The target is the arsenic resistance transcriptional regulator ArsR2 from Moritella.

Target sequence: MEPTQLFKILSDETRLRILMLIDIEKELCVCELITAITASQPSISRNLSQLRKSGLLVDRKYKQWVFYAINPKLPEWQKSIIDLSAQQNNRLISADIQRLNDMGKRPERTQQHCE

Starting nanobody, numbered sequentially along the chain: EVQLVESGGGLVQAGGSLRLSCAASGFTFSEYGMYWYRQAPGKQRVVVASIFGSGGTDYSNSVKGRFTISRDNAKNTVYLQMNSLKPEDTAVYYCARLDWDGGGFYDHWGQGTQVTVSS

Computed backbone of the complex, before any changes:
Amino acid sequence: MEPTQLFKILSDETRLRILMLIDIEKELCVCELITAITASQPSISRNLSQLRKSGLLVDRKYKQWVFYAINPKLPEWQKSIIDLSAQQNNRLISADIQRLNDMGKRPERTQQHCE
Amino acid sequence: EVQLVESGGGLVQAGGSLRLSCAASGFTFSEYGMYWYRQAPGKQRVVVASIFGSGGTDYSNSVKGRFTISRDNAKNTVYLQMNSLKPEDTAVYYCARLDWDGGGFYDHWGQGTQVTVSS
Repeated sequence: MEPTQLFKILSDETRLRILMLIDIEKELCVCELITAITASQPSISRNLSQLRKSGLLVDRKYKQWVFYAINPKLPEWQKSIIDLSAQQNNRLISADIQRLNDMGKRPERTQQHCE
Repeated sequence: EVQLVESGGGLVQAGGSLRLSCAASGFTFSEYGMYWYRQAPGKQRVVVASIFGSGGTDYSNSVKGRFTISRDNAKNTVYLQMNSLKPEDTAVYYCARLDWDGGGFYDHWGQGTQVTVSS
């Protein structure tokens, strides 16, 4: 991926928050992201599709749920930009993290909230 | 289930060309990144090229400018056009899709196709 393409993807606040949350939590599902970010399901789903098609995220299905993670095969410079963004800009997602924590712990929060 | 079948390998003289194909089934192909790996004798498998659902591509430094990865979403097929082949390109070439089971990342692999480049 060319640098300008990466930064265009990252310039959207919702996509950036999704990436930062997943980087910190290691994996999240759609319902967790909806709750954390307080955005509509169509908005979250569209942004996740764009991120997966770009190669920044990978997904897996488990039962009726879809989980997302940072692509472990990203070039190191792309991974470093995502990691640094999450580490140095905690205030952008501090409320998101609190809402995610309020859902409870895995696996129960996915079973109870992601139906 | 995910199935990947490579073809198009063979023996070629240095400076020659080959086109590898990988037929994919068992998943929504257009939404996933696809990878070509190679494994030279006695070495680890390494990524040589990748292509994502967006059409974006990446190449290892050793193949940039000589190899071209492409995909045909209507045929569920990923290709590797290999030009200006060198003896060091001799390897088994694998098509792969990244997957993950919650416990760790792993690849779905094809059986591989042998490419041998003679000097």

All structures and binding effects here are computational predictions, not experimental measurements.

## Design 1

The binder's Glu31 forms a salt bridge with target Arg52, while its Asp58 grazes target Met1 and Pro75. What do Glu31→Trp and Asp58→Met do?

Result: Computed binding goes down sharply, and the starting design remains the parent. No reliable pose emerges, but losing the salt bridge is a plausible cost.

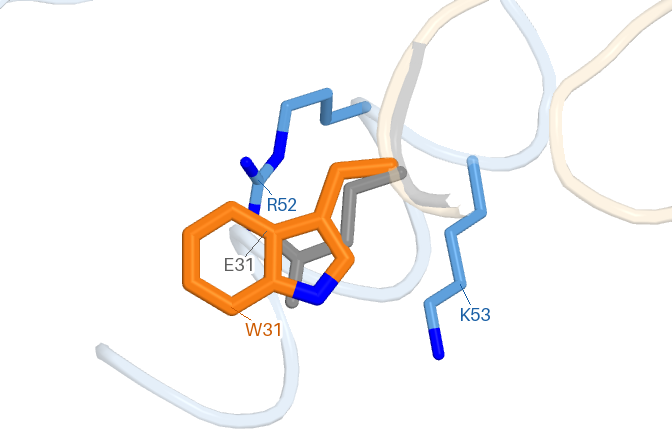
Glu31→Trp on the parent's pose, with the old side chain gray, the new one orange, and target Arg52 and Lys53 blue. Throughout, dashed lines are the polar contacts of just the one model drawn; the text goes by what most predictions agree on, which may be fewer bonds.

## Design 2

Binder Ser54 hydrogen-bonds to the backbone of target Lys53. In CDR3, Trp100 lies against target Glu27 and strand residues Val58 to Arg60 and Phe67 to Ala69. How do Ser54→Lys and Trp100→Leu fare?

Result: The pair is predicted to be strongly deleterious and is dropped. Leucine probably cannot cover the surface that the broad indole ring does, and lysine may be repelled by target Lys53.

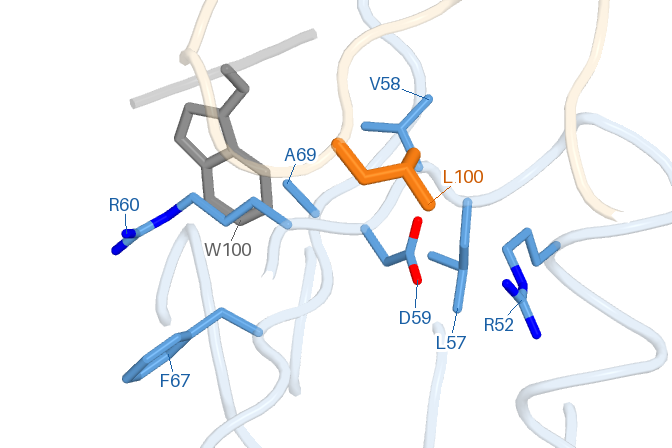
Trp100→Leu on the parent's pose, beside target Val58, Arg60 and Phe67.

## Design 3

In the binder's CDR2, Gly53 and Ser54 both hydrogen-bond to the backbone of target Lys53. What follows from Gly53→Ile and Ser54→Gln?

Result: Computed binding rises greatly, making this the new parent. Ile53 trades a backbone bond for packing against target Lys53. Gln54 keeps its own backbone bond and rests against target Lys53 and Ser54. Binder Glu31 and Trp100 also gain hydrogen bonds, to target Arg52 and Asp59 respectively. The larger side chains may help by covering the lysine's hydrocarbon stem, though neither change can be credited alone.

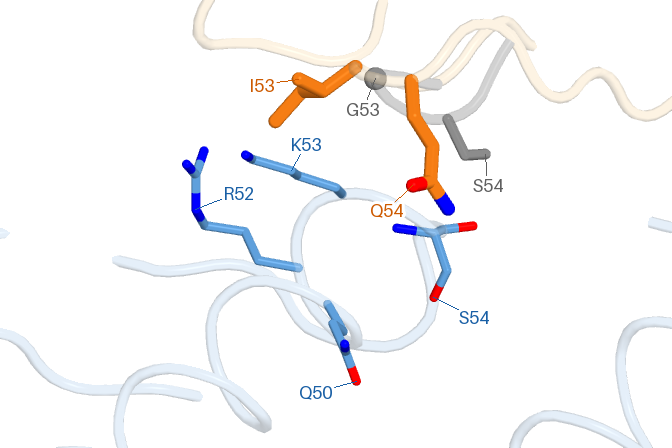
Gly53→Ile and Ser54→Gln, with target Arg52, Lys53 and Ser54.

## Design 4

Binder Gly56 has no lasting target contact, and Gly102 only brushes target Arg60. What is the effect of Gly56→Ser with Gly102→Asp?

Result: A large drop in computed binding leaves the parent in place. The contacts do not explain it, though one of these loop positions may need glycine's backbone freedom.

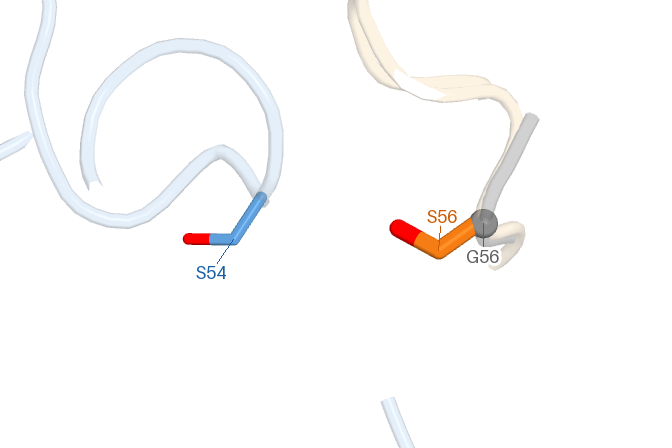
Gly56→Ser on the parent's pose, near target Ser54.

## Design 5

Binder Tyr35 hydrogen-bonds to target Asn71 and leans on Lys73, while binder Phe105 touches target Ala69 and Pro72. What happens with Tyr35→His and Phe105→Met?

Result: The changes are predicted to be highly deleterious and are not kept. Histidine's shorter reach and the loss of phenylalanine's flat ring may loosen the fit around this target loop.

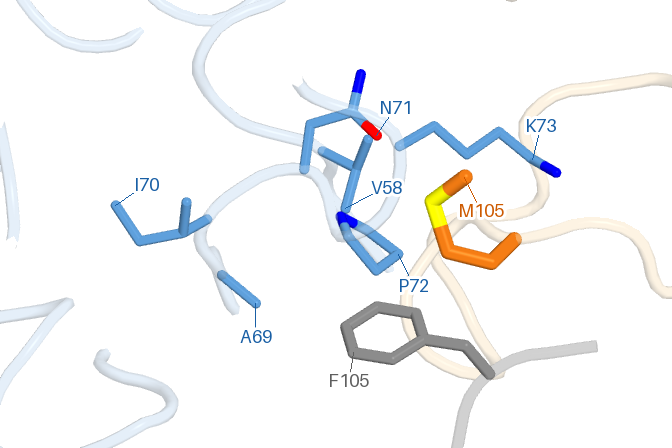
Phe105→Met on the parent's pose, with target Val58, Ala69 and Pro72.

## Design 6

The binder's Phe52 covers target Ser54 and Gly55, and its Leu98 nestles against target Val58, Pro72 and Lys73. How does the interface respond to Phe52→Ser and Leu98→Ile?

Result: Computed binding falls steeply, so the parent stays. Serine likely leaves a gap where the ring was, and isoleucine's earlier branching may fit less well.

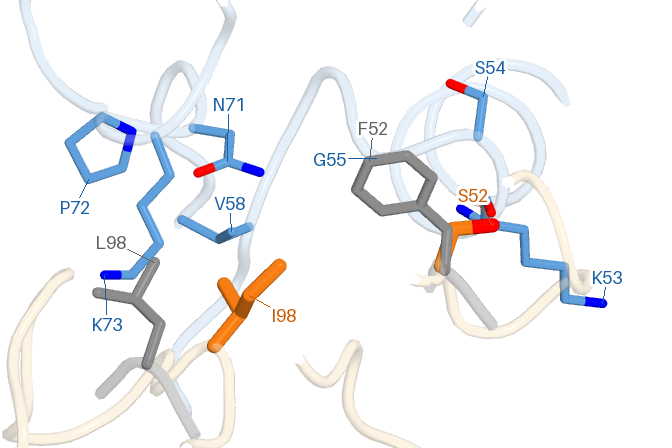
Phe52→Ser and Leu98→Ile on the parent's pose, near target Gly55, Val58 and Pro72.

## Design 7

Binder Tyr35 meets target Asn71 and Lys73, and binder Phe52 meets target Ser54 and Gly55. What about Tyr35→Glu with Phe52→Tyr?

Result: This combination is set aside, as it is predicted to be very deleterious. Tyrosine preserves the ring at 52, so suspicion falls more on Glu35, which could pair with a lysine but offers no aromatic face.

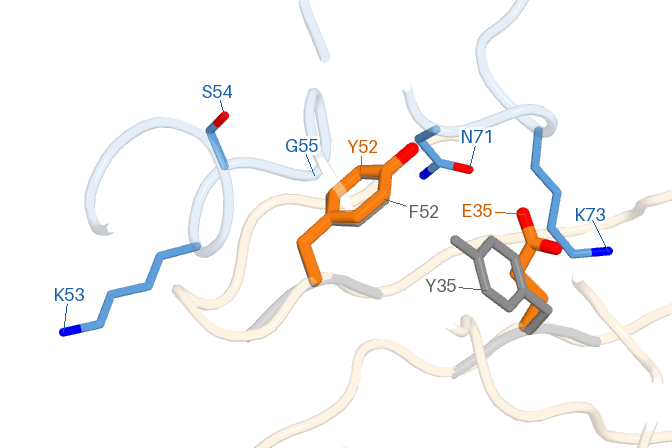
Tyr35→Glu and Phe52→Tyr on the parent's pose, with target Gly55, Asn71 and Lys73.

## Design 8

Target Lys73 lies against binder Tyr35 and forms a salt bridge with binder Asp107. Where do Tyr35→Ser and Asp107→Gln lead?

Result: Computed binding goes far down, and neither change is retained. Removing both a ring and a negative charge probably leaves that lysine poorly held.

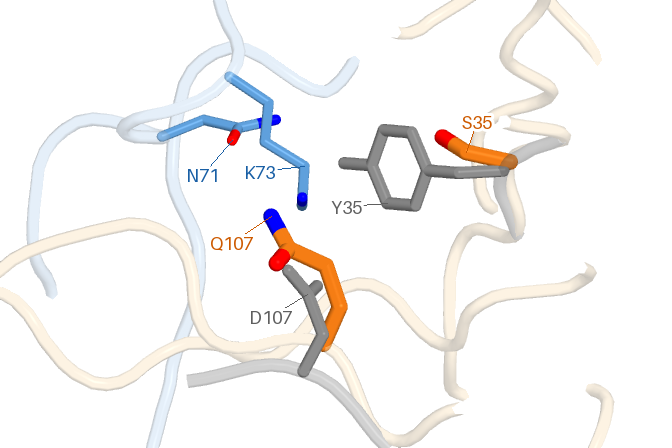
Tyr35→Ser and Asp107→Gln on the parent's pose, beside target Asn71 and Lys73.

## Design 9

Binder Phe52 and Ile53 together cover target Lys53 to Gly55. What if the ring moves along one position, through Phe52→Met and Ile53→Phe?

Result: The move is predicted to be severely deleterious, and the parent stands. A flat side chain may be needed over target Gly55, while a ring at binder position 53 may crowd the target helix.

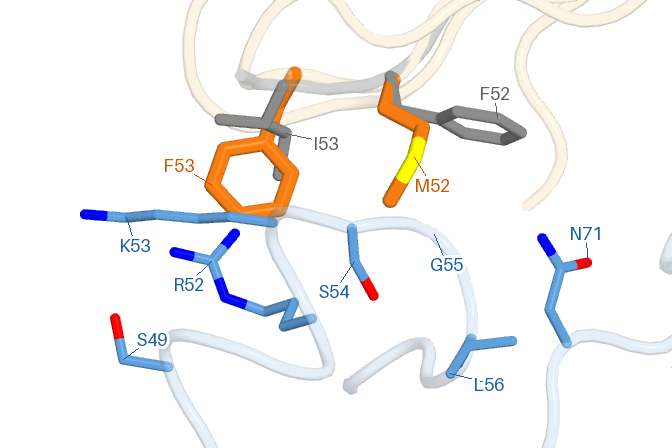
Phe52→Met and Ile53→Phe on the parent's pose, near target Lys53, Ser54 and Gly55.

## Design 10

The binder's Ile53 contacts target Lys53, and its Phe105 contacts target Ala69 and Pro72. How do Ile53→Gly and Phe105→Trp compare with the parent?

Result: Computed binding is much lower, so both are discarded. Glycine gives up side-chain packing, and tryptophan may be too bulky beside the proline.

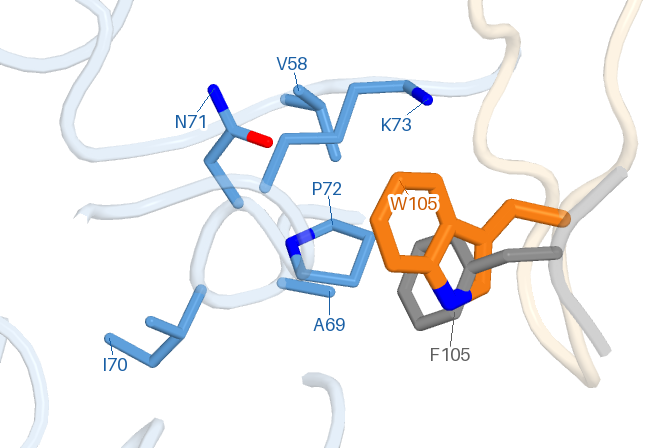
Phe105→Trp on the parent's pose, with target Val58, Ala69 and Pro72.

## Design 11

In the binder's CDR3, Asp99 makes no persistent target contact and Gly102 skims target Arg60. What comes of Asp99→Glu and Gly102→Asp?

Result: The pair is predicted to be beneficial and joins the parent. Glu99 still has no steady partner, and Asp102 only grazes Arg60. Binder Trp100 loses its hydrogen bond to target Asp59, and binder Phe105 its contact with target Ala69. These contacts do not explain the gain, though attraction between Asp102 and the arginine may contribute. Design 4 also contains Asp102, which suggests that Ser56 is the liability there.

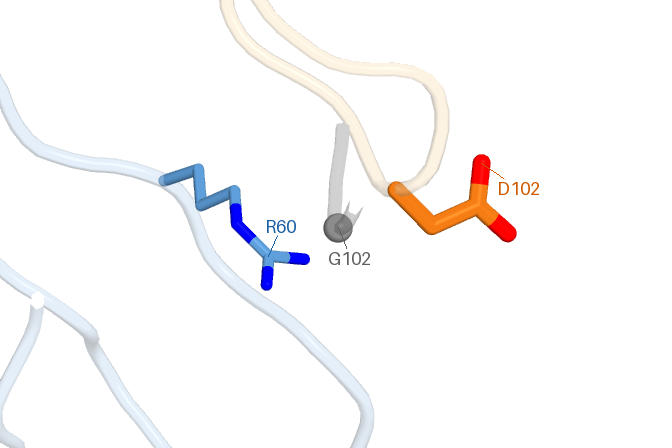
Gly102→Asp beside target Arg60.

## Design 12

Binder Gln54 touches target Lys53 and Ser54, while binder Trp100 spans the target strands around Arg60. What do the charges introduced by Gln54→Asp and Trp100→Arg do?

Result: Computed binding plunges, and the parent is unchanged. As in Design 2, losing the indole is a likely cause, and the new arginine may also repel target Arg60.

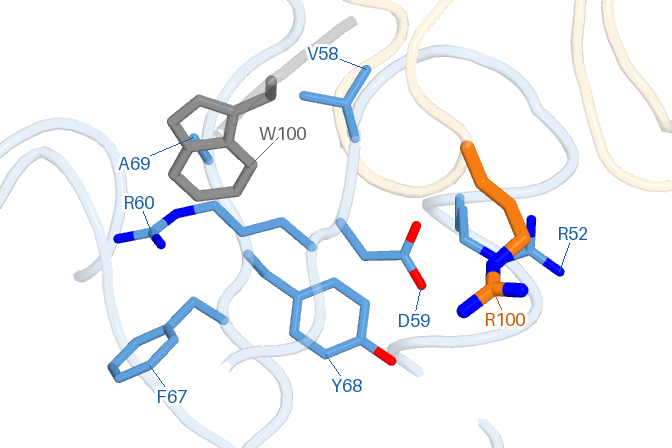
Trp100→Arg on the parent's pose, among target Val58, Asp59, Arg60 and Phe67.

## Design 13

Binder Ile53 and Gln54 both press against target Lys53, with Gln54 also bonding to its backbone. How do Ile53→Gly and Gln54→Glu turn out?

Result: They are predicted to be strongly deleterious and are left behind. A negative charge near the lysine apparently cannot replace the isoleucine's packing, although the two effects are not separated.

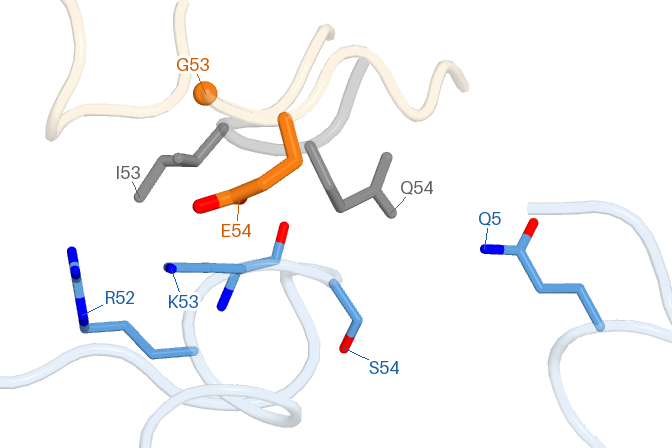
Ile53→Gly and Gln54→Glu on the parent's pose, with target Arg52, Lys53 and Ser54.

## Design 14

Binder Gly33 in CDR1 has no consistent target contact, and binder Phe52 sits over target Ser54 and Gly55. What is the effect of Gly33→Ala with Phe52→Tyr?

Result: Computed binding goes up, and both changes are carried forward. Tyr52 covers the same two residues and Ala33 gains no steady contact, so the contacts offer no clear reason. Alanine might stiffen its loop. Since Tyr52 is acceptable here, Glu35 looks the likelier problem in Design 7.

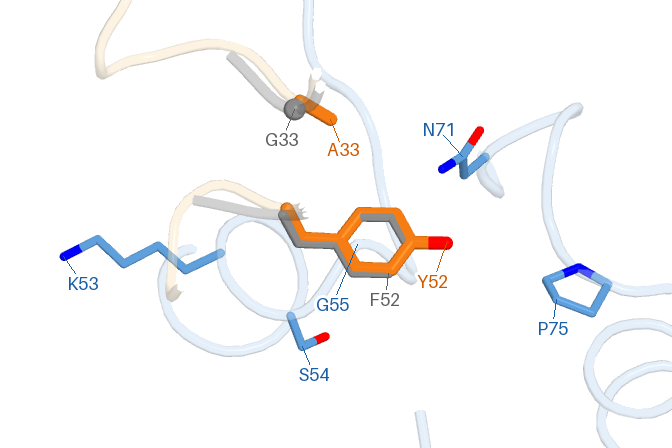
Gly33→Ala and Phe52→Tyr, with target Ser54, Gly55 and Asn71.

## Design 15

Binder Tyr35 engages target Asn71 and Lys73, and binder Thr57 shares a backbone hydrogen bond with target Met1. What happens with Tyr35→Asp and Thr57→Phe?

Result: The parent is kept, because computed binding drops heavily. Every replacement of Tyr35 has accompanied such a drop, suggesting that its ring and hydroxyl matter, though it is never changed alone.

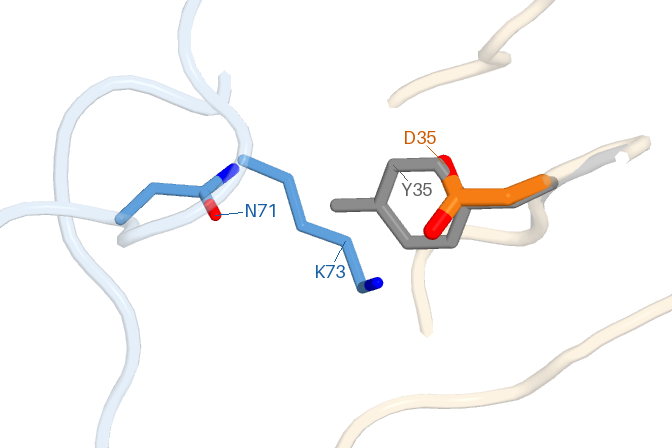
Tyr35→Asp on the parent's pose, near target Asn71 and Lys73.

## Design 16

Binder Tyr52 lies over target Ser54 and Gly55. Binder Asp58 now touches target Pro75 and hydrogen-bonds to target Gln78 and the Met1 backbone. How do Tyr52→Phe and Asp58→Tyr fare?

Result: The pair is predicted to be highly deleterious and is not adopted. Phe52 is present in earlier parents, so disrupting the aspartate's hydrogen bonds seems the larger cost.

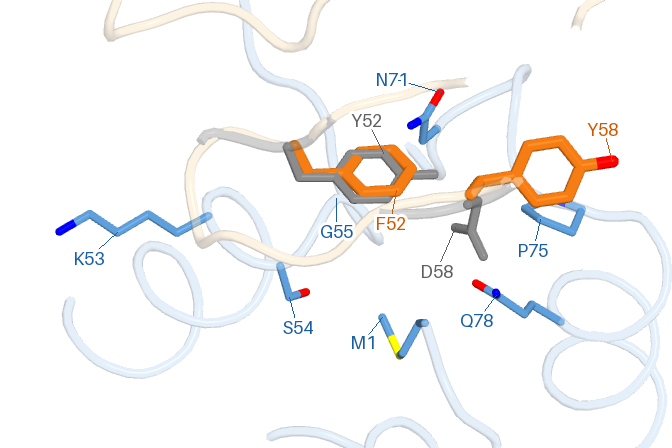
Tyr52→Phe and Asp58→Tyr on the parent's pose, with target Met1, Gly55, Pro75 and Gln78.

## Design 17

The binder's Asp58 bonds to target Met1 and Gln78, and its Asp107 pairs with target Lys73. What follows from Asp58→Val and Asp107→Tyr?

Result: Computed binding goes down by a wide margin, and the parent remains. The likely reason is that valine's side chain cannot hydrogen-bond and tyrosine lacks the charge for a salt bridge.

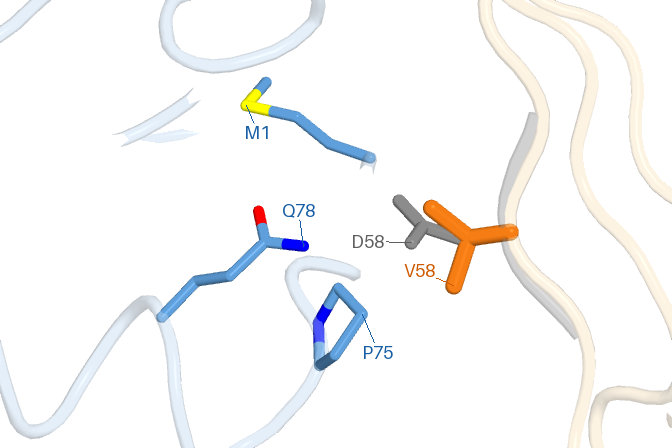
Asp58→Val on the parent's pose, beside target Met1, Pro75 and Gln78.

## What the target wants

Design 14 is the best overall, with far better predicted binding than the start. It carries Gly33→Ala, Phe52→Tyr, Gly53→Ile, Ser54→Gln, Asp99→Glu and Gly102→Asp.

Final sequence: EVQLVESGGGLVQAGGSLRLSCAASGFTFSEYAMYWYRQAPGKQRVVVASIYIQGGTDYSNSVKGRFTISRDNAKNTVYLQMNSLKPEDTAVYYCARLEWDDGGFYDHWGQGTQVTVSS

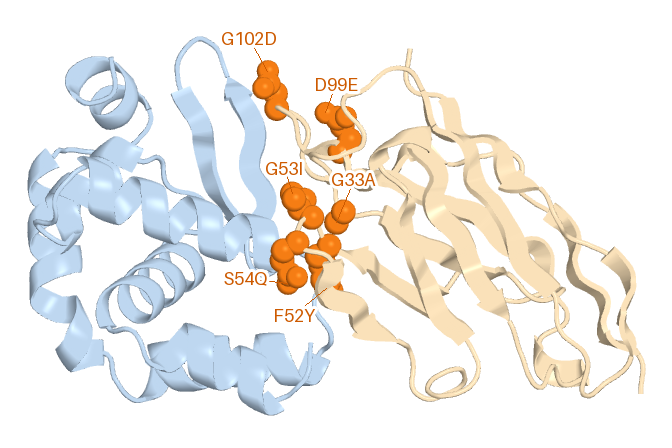
The final complex, with the target pale blue, the binder pale orange and the changed side chains as orange spheres.

The predictions favor a binder with a broad aromatic, Trp100, on the target strands, and hydrophobic Leu98 and Phe105 around target Pro72. In CDR2 they favor a ring at 52 over target Ser54 and Gly55, followed by Ile53 and Gln54 against target Lys53.

Polar contacts surround this packing. Target Lys73 is held by binder Tyr35, Tyr37 and Asp107, and target Met1 and Gln78 by binder Asp58. In the final model, binder Glu31 and Asp102 form salt bridges with target Arg52 and Arg60 respectively.

Because the changes come in pairs, preferences at single positions remain inferences. The predictions argue against removing the binder's rings at 35, 52 and 100, resizing Phe105, returning Ile53 to glycine, adding a side chain at Gly56, or replacing the acids at 31, 58 and 107 with uncharged residues.